Student: The target is a GNAT family N-acetyltransferase from Glycomycetaceae: MVGVQATVTDSSTPEASPVQGDDLAVLVDPPVTAALVDELSHLWVRVTNAGGSVGFVPPVNIEEVRPHTVSILARVIDQTDTLVALKEGAAIVAWCVLTSNDSPPRQGWRTIRHVQVDPERQGSGLGGKLLAAVDRVACEELKLEALTLKVRSGTGADAFYRRHGFSEVGRLPRAVRVADDDYRDDIIMWRELS

The starting minibinder is: SKKKRLKRAQAEYMIIVRYFEEEEGKATVDDIKWIIYVGAQILLAVSDDKEEAYEILKKADNSNDKKELLDILEKLIEKAKERMEELEKELQ

Backbone model:
Amino acid sequence: MVGVQATVTDSSTPEASPVQGDDLAVLVDPPVTAALVDELSHLWVRVTNAGGSVGFVPPVNIEEVRPHTVSILARVIDQTDTLVALKEGAAIVAWCVLTSNDSPPRQGWRTIRHVQVDPERQGSGLGGKLLAAVDRVACEELKLEALTLKVRSGTGADAFYRRHGFSEVGRLPRAVRVADDDYRDDIIMWRELS
Amino acid sequence: SKKKRLKRAQAEYMIIVRYFEEEEGKATVDDIKWIIYVGAQILLAVSDDKEEAYEILKKADNSNDKKELLDILEKLIEKAKERMEELEKELQ
Repeated sequence: MVGVQATVTDSSTPEASPVQGDDLAVLVDPPVTAALVDELSHLWVRVTNAGGSVGFVPPVNIEEVRPHTVSILARVIDQTDTLVALKEGAAIVAWCVLTSNDSPPRQGWRTIRHVQVDPERQGSGLGGKLLAAVDRVACEELKLEALTLKVRSGTGADAFYRRHGFSEVGRLPRAVRVADDDYRDDIIMWRELS
Repeated sequence: SKKKRLKRAQAEYMIIVRYFEEEEGKATVDDIKWIIYVGAQILLAVSDDKEEAYEILKKADNSNDKKELLDILEKLIEKAKERMEELEKELQ
């Protein structure tokens, strides 16, 4: 269920909105409250039901998502993973989690999971701003050497991450059946950090 | 390891208890059921008694009575806390 990146973010890039984000705040590991659980869960529902590939088959409701949000946030509280979010005014409009590895030889890199951008904000550059925040946290706070993620082919997500410095390093062909005679690959992408 | 499982269970426990305390008066039947689901998974993670957790889940699935579900949840929270404390002592 986890590990599938949102495909919605990629459609936002080319000709997109010239302006916004003056009031954006970056949150790193914010306090976990009932409000945070609900806000991330409702965003996850909206992303999924708008066609994002973030771990559920649409349609999904809040009760199906909320326990998974709890599991994600538990890893943030126990300091295993790091939550990075963008807040515009009172609302979280984008988020992801940097998941750590279990073994010491693998601690130099993390996987970006659960990348979500408010579908009503498509075309506004929030995906790129989220990745910029992730890059800063990964380099400056976590001291990571690399980031990796996995995306489904055919959604444009791979092109989005390429524009942000990721390269394809592997692919599982026909890993996802989305319809009769319609299969998608799982694409593994990698970015070394300066 | 048992220590990592305990730490993760304690974090999940804190989240669901905090959620319920902050939203108690507004909690729907479905809200209480998912809290029970998470609580039962906590119990399974910190206890060897799988049957206890499965019986709790079955009782919750068979109910739409909010008062009954709240009673189930209260007992589950107490049991999960007890089992986490027992495991914590074991791991000293």

All structures and binding effects here are predicted by computation rather than measured.

Binder M14 rests against target I77. Is M14Q harmful or helpful to the complex?

Tutor: Very harmful, in the prediction, with no reliable bound arrangement. A polar amide probably covers isoleucine poorly. The starting design remains the incumbent, the best so far, on which each new design builds.

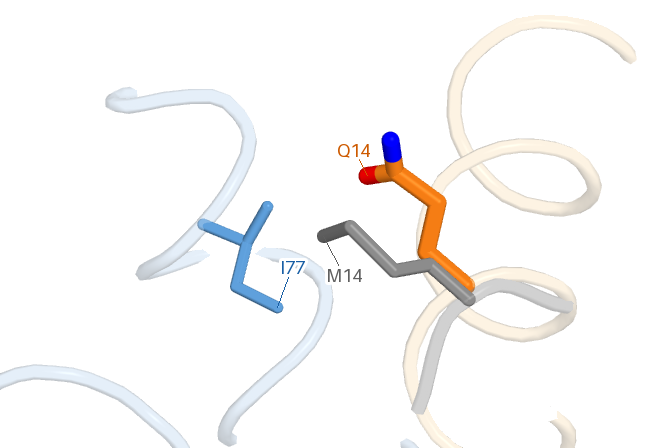
M14Q beside target I77, with the old side chain gray, the new one orange and target residues blue. Only one of the repeated predictions is pictured each time, with dashes for its possible hydrogen bonds; a bond that most other predictions lack is treated as absent in the text.

Student: Binder W34 lies across target R66, P67 and V70. Tell me whether W34Y affects binding.

Tutor: It seems to: predicted binding weakens sharply, and the binder's placement becomes uncertain. Tyrosine's smaller ring may not span this patch.

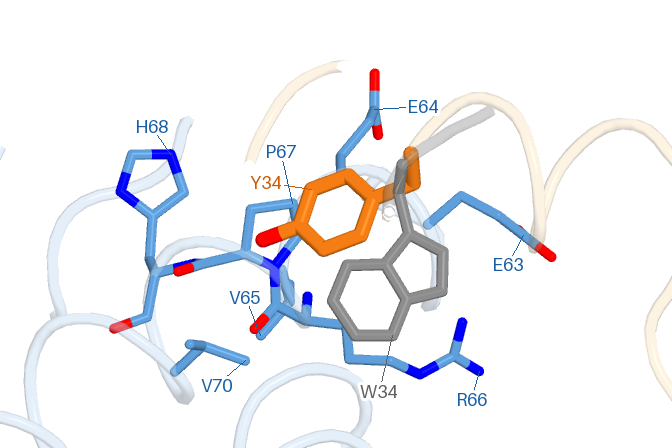
W34Y laid onto the earlier design's pose, near target R66, P67 and V70.

Student: Binder A60, in helix 3, has no lasting target contact. Would A60S likely compromise the hold?

Tutor: Unlikely; the predicted hold tightens, making this the incumbent. Serine makes no steady contact either, though binder E12 now meets target V70. Any benefit looks indirect.

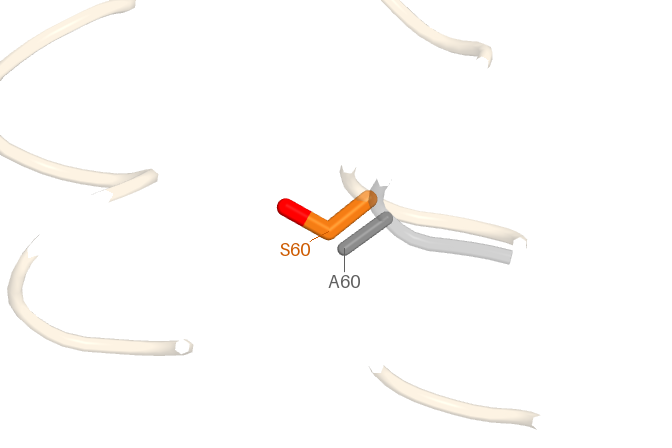
A60S, with no target residue close enough to draw.

Student: Binder V38 touches target P67. Does V38E harm or help the complex?

Tutor: It harms the modelled complex greatly. Glutamate only grazes P67, and binder E12, Y19 and D30 lose their respective contacts with target V70, R66 and E63. A charge probably suits proline's nonpolar ring poorly.

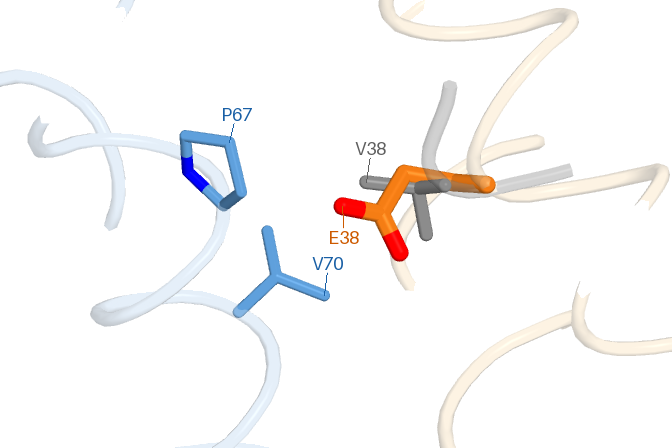
V38E beside target P67 and V70.

Student: Binder K58, in helix 3, makes no consistent target contact. Does K58S affect binding?

Tutor: It doesn't appear to in the prediction. Serine also stays off the interface, which may explain it. K58 stays.

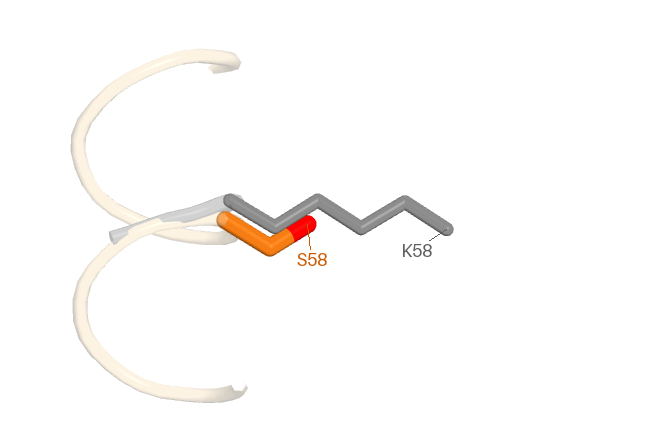
K58S, with no target residue within drawing range.

Student: In binder helix 2, V29 has no steady target contact, while D30 touches the similarly charged target E63. Would V29P with D30A compromise the hold?

Tutor: Unlikely; the computed hold improves, and the incumbent takes both mutations. P29 stays off the target, A30 still touches E63, and binder W34 now reaches E63 too. Removing repulsion may help, as may proline near the helix's start, but their effects aren't separated.

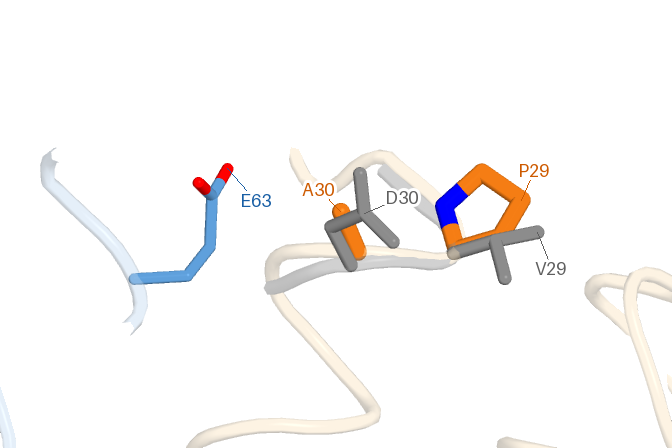
D30A and V29P, with target E63.

Student: Returning to binder M14, against target I77, is M14K harmful or helpful?

Tutor: Strongly harmful, by prediction, leaving no dependable docking. As with glutamine, a polar tip seems a poor partner for isoleucine.

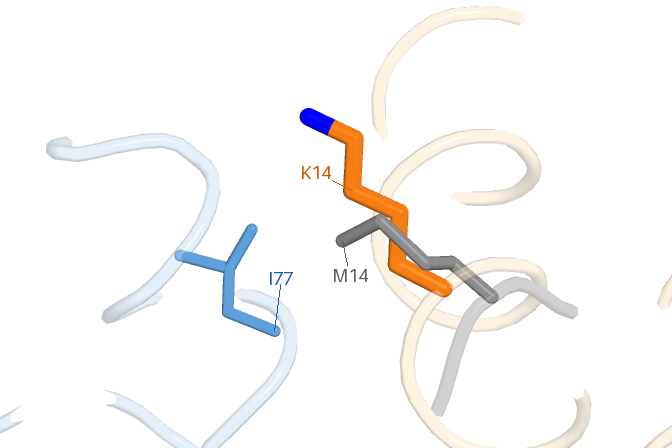
M14K beside target I77.

Student: Binder R18 hydrogen-bonds to target V32's backbone, and binder W34 covers target E63, R66, P67 and V70. Tell me whether R18Q with W34V affects binding.

Tutor: It seems to: expected binding falls steeply, and no convincing complex forms. Losing the broad ring would fit the W34Y result, but R18Q could contribute too.

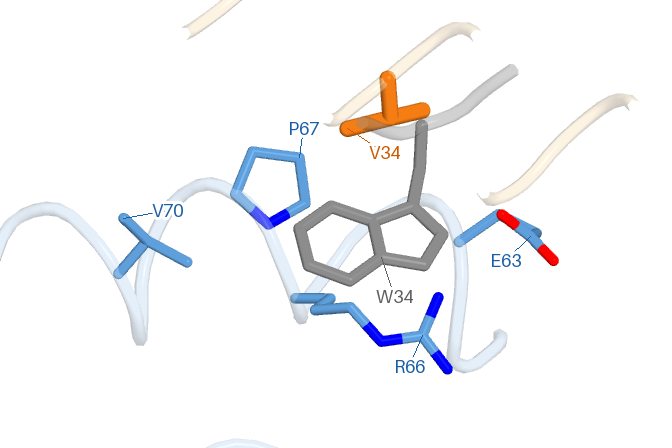
W34V among target E63, R66, P67 and V70.

Student: Binder E22 touches target A34 and hydrogen-bonds to its backbone. Would E22Q loosen the hold?

Tutor: Unlikely; the predicted hold stays about the same. Glutamine preserves both interactions, so the charge seems dispensable. The incumbent keeps E22.

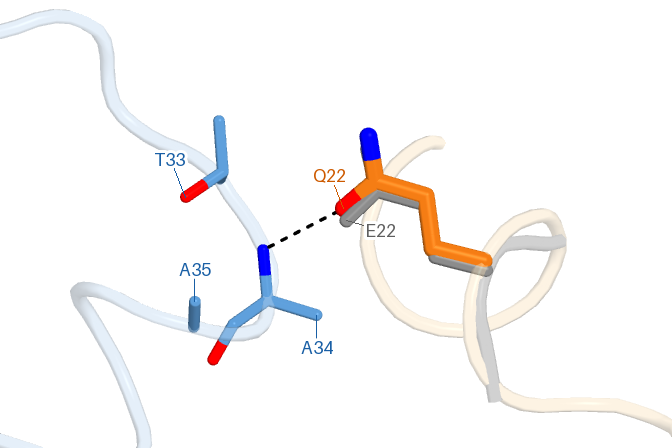
E22Q near target T33, A34 and A35.

Student: Given binder R18's bond to target V32's backbone, is R18K harmful or helpful?

Tutor: Neither; it is computed as roughly neutral. Lysine keeps that bond and touches target T33, while binder W34 loses target E63. Either hydrogen-bond donor apparently serves, and R18 stays.

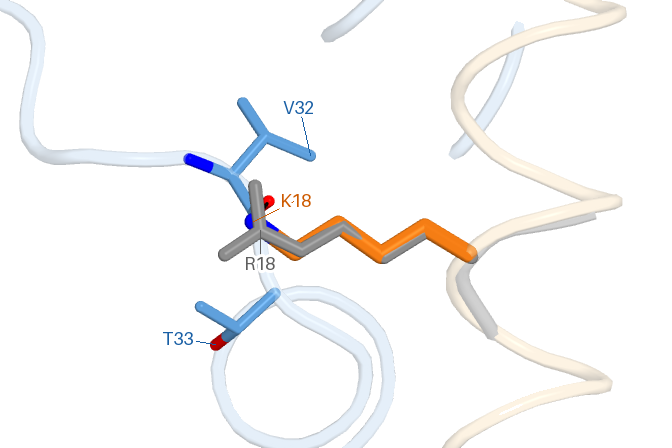
R18K beside target V32 and T33.

Student: Binder A11 nestles against target A74 and I77, and binder A30 against target E63. Does A11M with A30D affect binding?

Tutor: It seems to: modelled binding is far weaker, with no trustworthy placement. Methionine may crowd a tight spot, while aspartate presumably restores repulsion with E63. Neither can be blamed alone.

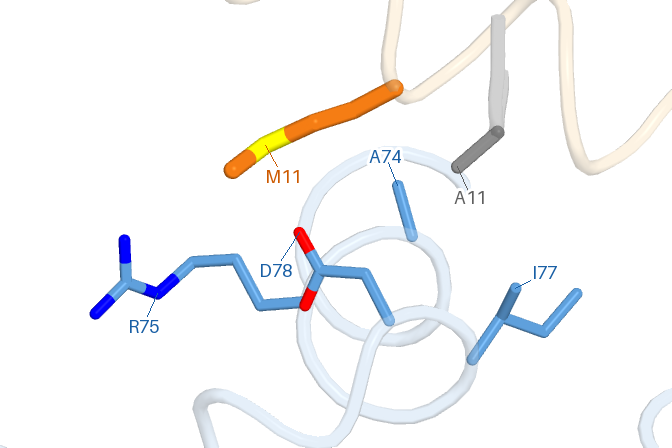
A11M near target A74, R75, I77 and D78.

Student: Binder Y19 touches target A34, V37 and D38, and hydrogen-bonds to D38 and R66. Would Y19F, together with R18K at the contact with target V32, compromise the hold?

Tutor: Yes, severely in the prediction, and the bound position is unresolved. Since R18K alone is neutral, suspicion falls on Y19F, which removes the hydroxyl that can make those hydrogen bonds.

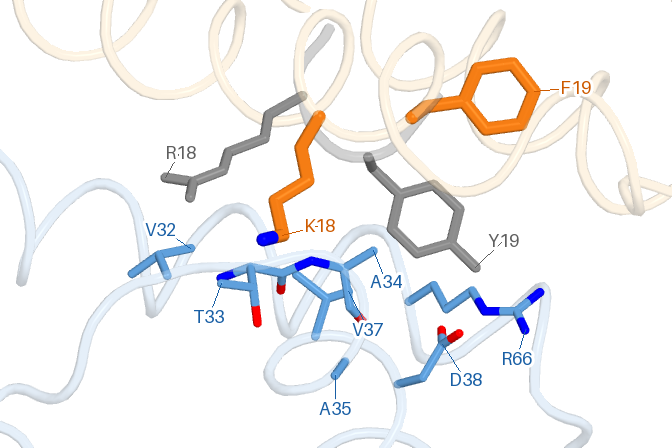
Y19F and R18K laid onto the earlier design's pose, near target V32, A34, V37, D38 and R66.

Student: Binder K4 forms a salt bridge with target D102. Binder R8 forms one with target D78 and touches A74 and the likewise positive R75. Is K4S with R8P harmful or helpful?

Tutor: Very harmful to the predicted complex. Both bridges vanish, P8 only brushes A74, and binder A11 loses target I77, although binder E12 gains a hydrogen bond to target S71. Lost attraction and proline distorting helix 1 are both plausible causes.

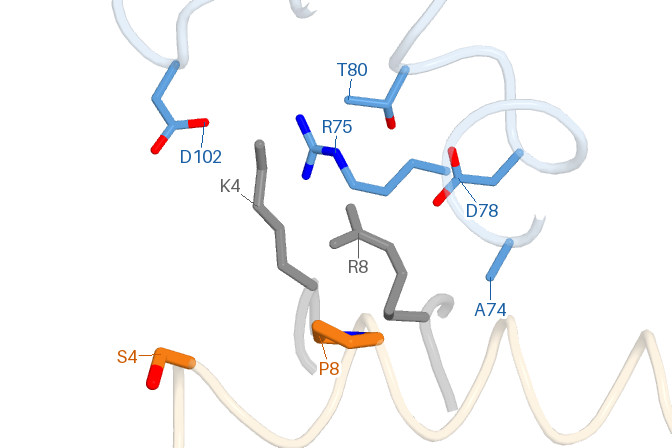
R8P and K4S, with target A74, R75, D78 and D102.

Student: Binder E12 touches target V70 and A74, while binder E23 touches target A34, near the negative D38. Tell me whether E12R with E23D affects binding.

Tutor: It seems to: computed binding drops greatly, without a credible docking. Arginine might be repelled by target R75, or aspartate might fit poorly, but the contacts don't settle it.

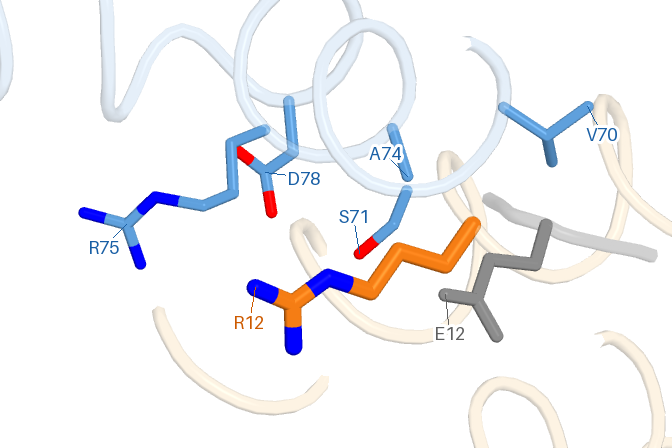
E12R near target V70, S71, A74, R75 and D78.

Student: Binder R8 meets target A74, R75 and D78, while binder Y54, in helix 3, has no stable target contact. Would R8H with Y54D compromise the hold?

Tutor: Unlikely; the modelled hold tightens, and both mutations join the incumbent. H8 gives up the D78 bridge but hydrogen-bonds to target S71 and rests against S71 and R75. D54 stays off the target. A mostly neutral histidine may ease repulsion with R75, though Y54D could share the credit.

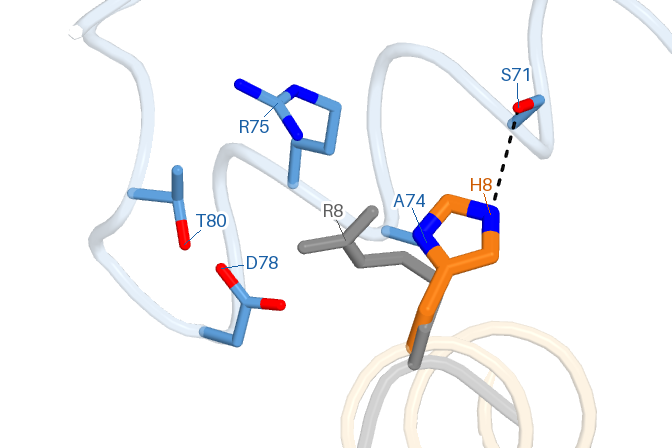
R8H among target S71, A74, R75 and D78.

Student: Where binder M14 meets target I77, is M14L harmful or helpful?

Tutor: Neither; the prediction is roughly neutral, so M14 stays. Leucine keeps the I77 contact. Set beside glutamine and lysine, this suggests that hydrophobic character is what matters here.

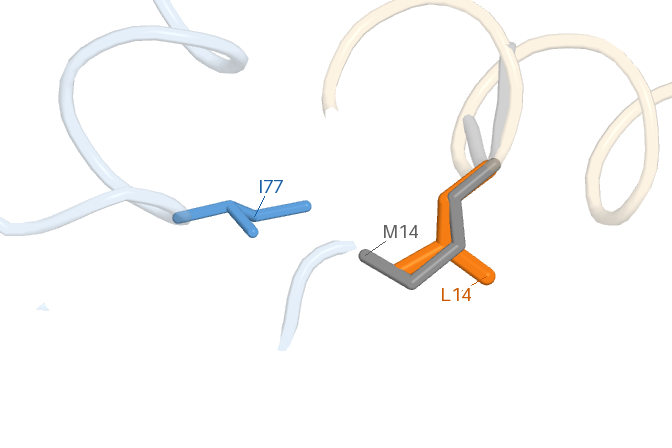
M14L beside target I77.

Student: Which design is best overall?

Tutor: The incumbent carrying R8H, V29P, D30A, Y54D and A60S. It is predicted to be far better than the start, with a confidently modelled interface: SKKKRLKHAQAEYMIIVRYFEEEEGKATPADIKWIIYVGAQILLAVSDDKEEADEILKKSDNSNDKKELLDILEKLIEKAKERMEELEKELQ

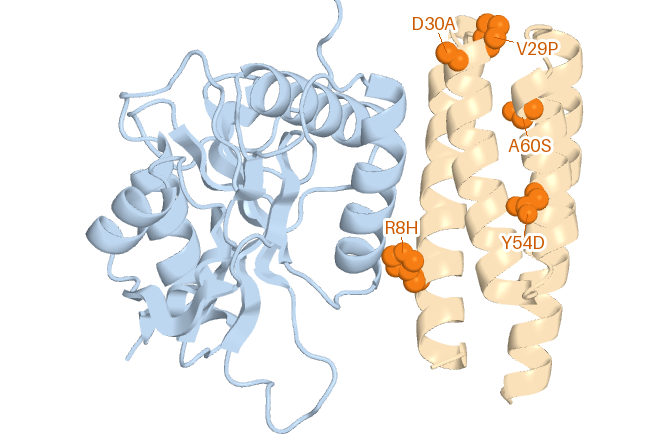
The whole final complex, with the target pale blue, the binder pale orange and side chains that differ from the start as orange spheres.

Student: What does this target want from a binder?

Tutor: The predictions favor a hydrophobic center built from two binder helices. In helix 1, small A11 meets target A74, and methionine or leucine at 14 covers target I77. Binder I15, never varied, spans target V32, V70, L73, A74 and I77. In helix 2, the broad W34 covers target R66, P67 and V70, with binder Y37 and V38 also against P67.

Around that center, they favor polar anchors: binder Y19 with its hydroxyl toward target D38, arginine or lysine at 18 for target V32's backbone, and glutamate or glutamine at 22 for target A34's backbone. Binder K4 and D31 keep salt bridges with target D102 and R66, respectively. Alanine at binder 30 and histidine at 8 suggest avoiding like charges beside target E63 and R75, though each arrives with another mutation.

The predictions disfavor polar side chains at binder 14, a smaller ring at 34, glutamate at 38 and, most likely, losing the hydroxyl at 19. On the less certain evidence of paired mutations, they also discourage proline at 8, bulk at 11 and arginine at 12.